# Tuning a minibinder against a DUF4892 domain

How does a small protein hold a site that is partly greasy and partly charged? This site, on a DUF4892 domain-containing protein from Pseudomonadota, places an exposed strand edge and a hydrophobic patch beside an acidic loop. A binder must satisfy backbone groups, cover nonpolar surface and accommodate charges, all in one pose. Every structure and binding effect described here comes from computation, and none has been measured.

Target sequence: MRLIPIFALSSLAAAPLSGGAASASIPSCPAPFARLLGDEVFRDYAVRLTLNSFRVVQPDVSSGRARRYRTAIREGAAQGPNFADHYTIIRIGCGAATLCIAIADATTGHVYFPQALASAEALIVDTGRMEVDTLNFRRDSRLLIVVGSPNERTRRAGISTYIWRSGRLNLVRFTPAAELCGLQASTRF

Starting binder: MSRVEREAEALEERIASADDVSLELERRNGETKLRISLRDPDGKDRTFLVLNGRAVLARIARRLAQ

The 66-residue binder has two helices and three strands. Its third strand pairs with the target's L123 and V125, its first helix lies against the target's E121, I124 and L183, and its other strands face the loop bearing the target's E131 and D133. Each round modifies the running best and is compared with it. Below, residues numbered up to 66 are the binder's unless stated otherwise, and higher numbers are the target's.

## Round 1: E7L

E7, in the first helix, only grazes the target's I124 and L183. With leucine there, computed binding goes down. L7 does settle against I124, but the binder shifts, and R3 loses its hydrogen bonds to the A122 backbone and S149. The added hydrophobic contact probably does not repay that disturbance, despite new salt bridges elsewhere.

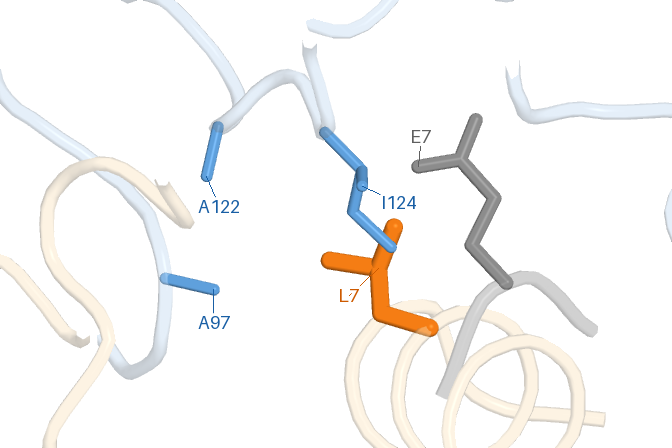
E7L near target A97, A122 and I124, with the old binder laid onto the new pose, the old side chain gray, the new one orange and target residues blue. Only one of the repeated predictions is pictured each time, with dashes for its possible hydrogen bonds; the text counts only contacts that most of the models share.

## Round 2: R3K

R3, also in the first helix, forms a salt bridge with E121, hydrogen-bonds to S149 and the A122 backbone, and rests on T154 and A157. The lysine variant is a poorer predicted binder. K3 still lies against T154 and A157 but makes none of the polar contacts. Charge alone seems insufficient, since arginine's broad guanidinium group can reach several partners at once.

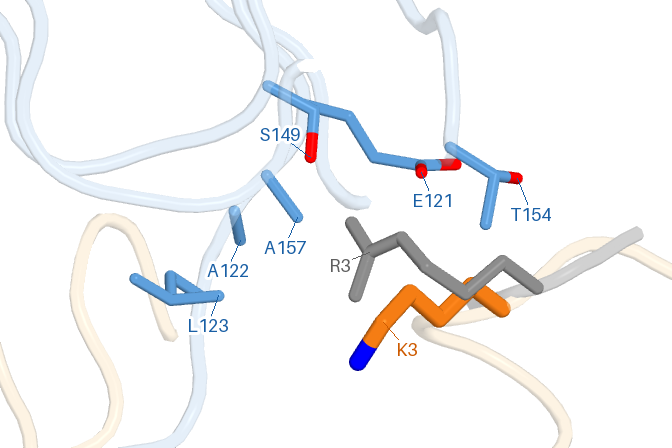
R3K with target E121, A122, S149, T154 and A157.

## Round 3: K33H + D42A

K33, on the second strand, forms salt bridges with E131 and D133 and a hydrogen bond to the V132 backbone. D42 sits in a loop, without lasting target contact. Together the changes are expected to enhance affinity, and this design becomes the running best.

H33 hydrogen-bonds to D133 alone, and A42 stays clear of the target. An unfavorable approach of E26 to E131 disappears, but so do R35's salt bridge to E131 and S37's hydrogen bond to R129. The contacts do not readily explain the gain, and neither change can be credited separately.

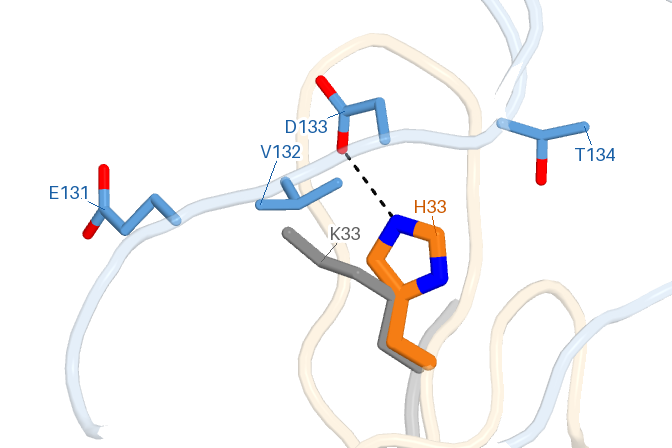
K33H beside target E131, V132, D133 and T134.

## Round 4: E7N

E7 lightly brushes I124, L183 and F189 in the running best. Asparagine sends computed binding sharply down. N7 hardly reaches I124, the pose moves, and R3 again loses its bonds to A122 and S149, while R14 lets go of the L183 backbone. A nonpolar and a polar replacement both unsettle the helix, suggesting that glutamate helps position it.

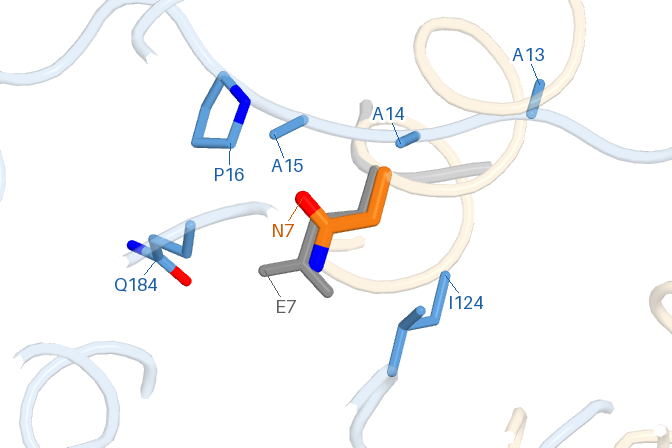
E7N, with the old binder laid onto the new pose, near the target's A13 to P16, I124 and Q184.

## Round 5: F48L + L51F

Both positions lie on the third strand. F48 leans on L183, while L51 pairs backbone to backbone with L123 and contacts D133 and V147. The double change is expected to reduce affinity.

L48 touches D126 and L183, and F51 adds contact with V132, but the backbone bond to L123 is gone. The larger ring may pry the strands apart, although the change at 48 could also contribute.

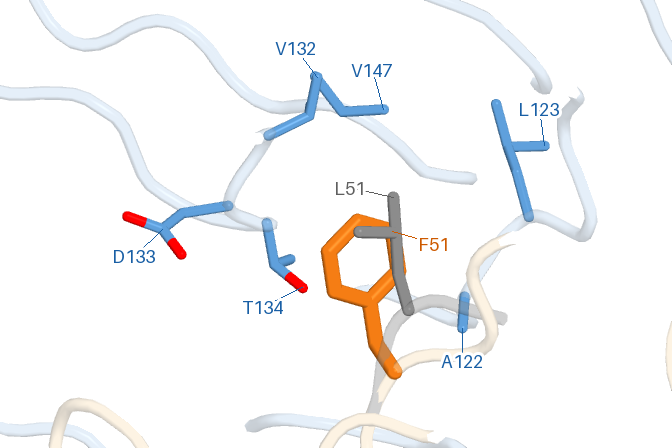
L51F among target L123, V132, D133 and V147.

## Round 6: R3Y + R28E

R3 holds its polar network with E121, A122 and S149. R28, on the first strand, forms salt bridges with E131 and D133. The result is a far poorer predicted binder, with no reliable placement on the target. Tyrosine cannot reproduce R3's salt bridge, and glutamate would bring negative charge to an acidic loop. Either or both could be responsible.

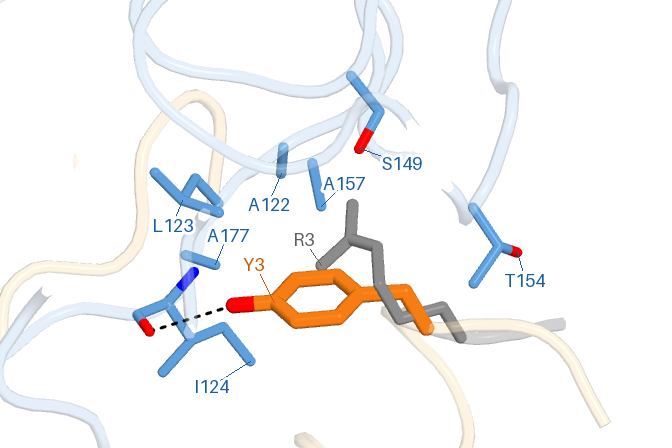
R3Y with target A122, S149, T154 and A157.

## Round 7: E31Q

E31, on the second strand, nestles among R91, L99, D133 and T134. It forms a salt bridge with R91 and hydrogen-bonds to the T134 side chain and the backbones of T134 and L135, though it lies close to D133's like charge. With glutamine, computed binding falls steeply.

Q31 still touches R91 and L99, but the salt bridge and hydrogen bonds vanish. Because the two side chains are nearly the same size, the pocket appears to need the carboxylate itself.

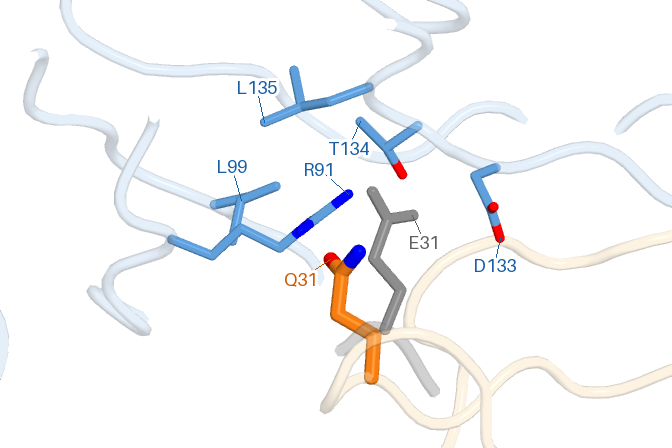
E31Q with target R91, L99, D133, T134 and L135.

## Round 8: E31M

Methionine now replaces the same glutamate, the partner of R91, T134 and L135. This change is expected to reduce affinity greatly. M31 lies against G93 and L99 without any of the polar bonds, and L51 loses its pairing with L123. As with glutamine, filling the space does not seem to substitute for the charge.

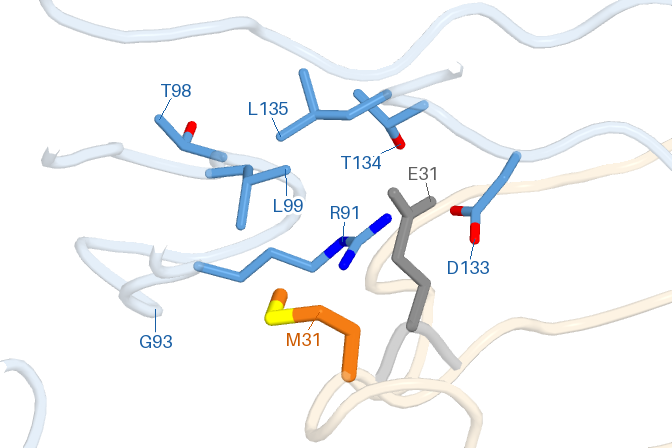
E31M with target R91, G93, L99, T134 and L135.

## Round 9: L49M

L49, on the third strand, pairs with the V125 backbone and touches T127. Computed binding is essentially unchanged with methionine, so leucine stays. M49 preserves both interactions, as one might expect when a backbone bond and a similarly hydrophobic side chain do the work.

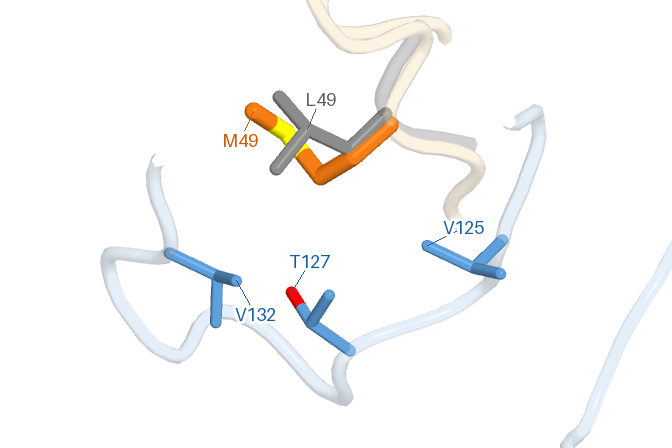
L49M beside target V125, T127 and V132.

## Round 10: R14L

R14, in the first helix, hydrogen-bonds to the L183 backbone. The leucine variant is a comparable predicted binder and is not carried forward. L14 makes no persistent contact, R46 loses a salt bridge to D126, and F48 gains contact with I124. R14's bond may be worth little, or these effects may cancel.

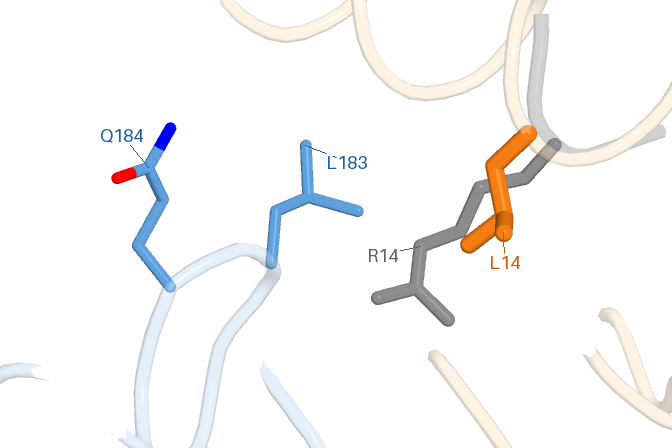
R14L near target L183 and Q184.

## Round 11: R28Q + H33Y

R28 forms salt bridges with E131 and D133, and H33 hydrogen-bonds to D133. Computed binding drops heavily, and the complex has no dependable pose. Removing a positive charge while adding a bulky ring plausibly spoils the fit to the acidic loop. Both designs lacking R28 fare badly, but each carries another change.

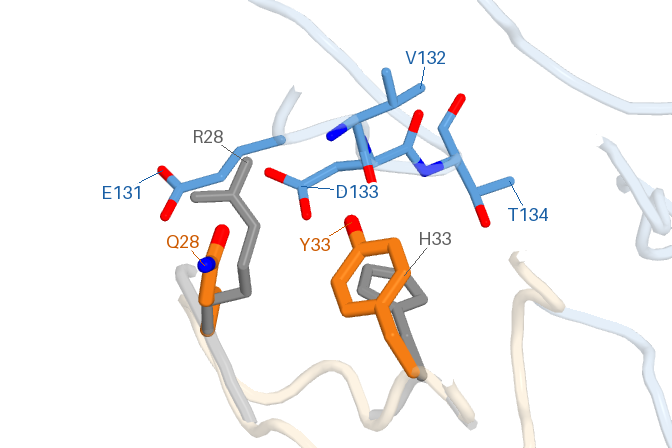
R28Q + H33Y, laid onto the earlier design's pose, beside target E131, V132, D133 and T134.

## Round 12: A58E

A58, in the second helix, has no sustained contact with the target. Glutamate makes a better predicted binder, which becomes the running best. E58 is also out of contact, although F48 now lies against I124. That contact appeared in round 10 without a net benefit, so the cause is unclear and may lie within the binder's own fold.

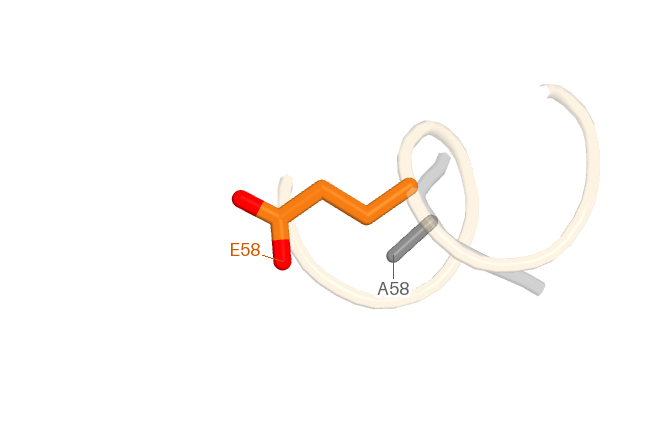
A58E, with no target residue close enough to draw.

## Round 13: E13A + L57A

E13 in the first helix and L57 in the second both lack stable target contacts. With alanine at each, computed binding goes up, and the pair is carried forward. Neither alanine engages the target, so contacts offer no explanation. Alanine's preference for helices might help, but that is conjecture.

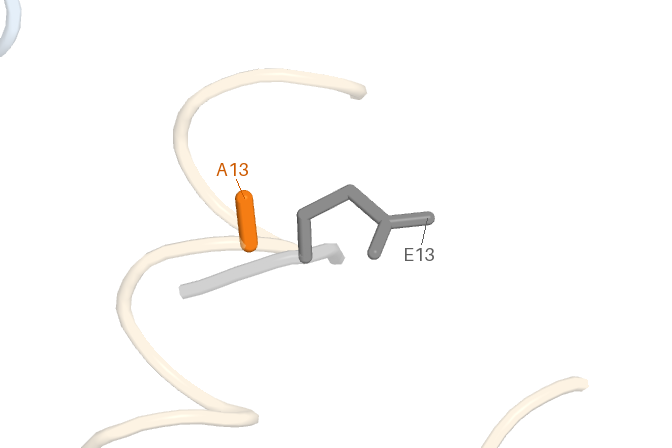
E13A, with no target residue near enough to show.

## Round 14: E7L + H33R

E7 skims L123, I124 and L183, while H33 bonds to D133. This combination is expected to reduce affinity severely.

R33 forms salt bridges with E131 and D133 and bonds to the V132 backbone, and L7 meets I124. However, the pose shifts, and R3 trades its bonds to A122 and S149 for others to A96 and T98. The resemblance to round 1 implicates E7L without clearing H33R.

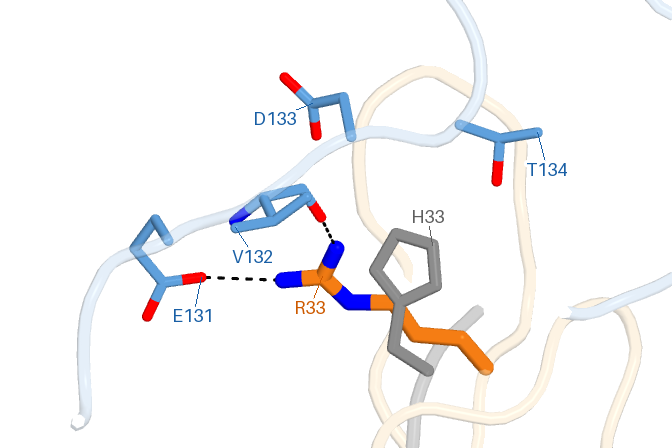
H33R beside target E131, V132, D133 and T134.

## Round 15: R14A + H33R

R14 bonds to the L183 backbone, and H33 to D133. The variant is a poorer predicted binder, so the running best stands.

A14 loses touch with the target. R33 again engages E131, V132 and D133, but R28 loses its hydrogen bond to V132 and its close fit against D133, and E26 approaches E131. The arginines may compete for the loop. The tolerance of R14L points toward H33R as the cause, though alanine could behave differently from leucine.

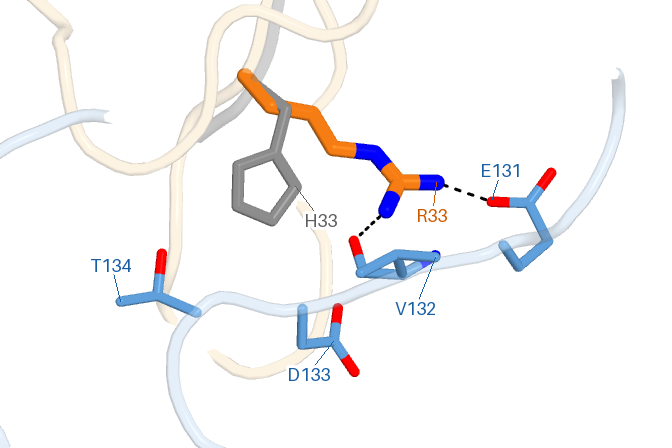
H33R against the target stretch from E131 to T134.

## What this target wants from a binder

The best design overall comes from round 13. It carries E13A + K33H + D42A + L57A + A58E and is a far better predicted binder than the start, with a confidently modelled interface.

Final binder: MSRVEREAEALEARIASADDVSLELERRNGETHLRISLRDPAGKDRTFLVLNGRAVAERIARRLAQ

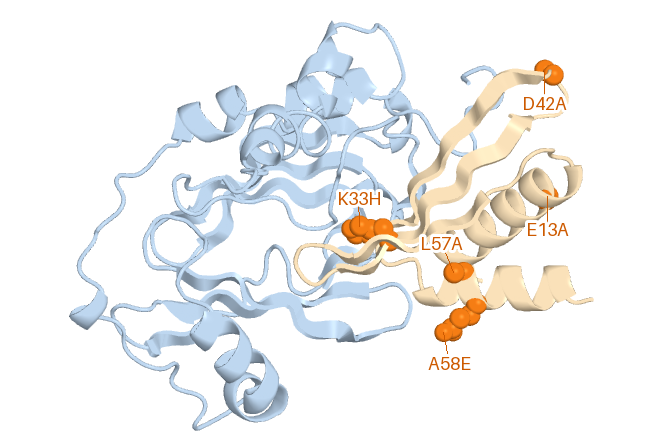
The final complex, with the target pale blue, the binder pale orange and side chains that differ from the start as orange spheres.

The predictions favor arginine at binder position 3, for the target's E121, A122 and S149, and glutamate at 31, for its R91, T134 and L135. They also favor keeping E7, which seems to steady the pose despite scant contact. Along the strand edge, the favored design pairs L49 and L51 with V125 and L123, with methionine tolerated at 49, while L11, F48 and V50 cover the hydrophobic patch around I124 and L183. At the acidic loop, R28 with H33 is the preferred combination, on evidence from paired changes.

Position 14 accepts leucine, and the retained changes at 13, 42, 57 and 58 all lie outside the contact surface. The predictions argue against neutralizing position 31, replacing R3 or E7, and adding bulk or salt bridges where they cost existing backbone bonds.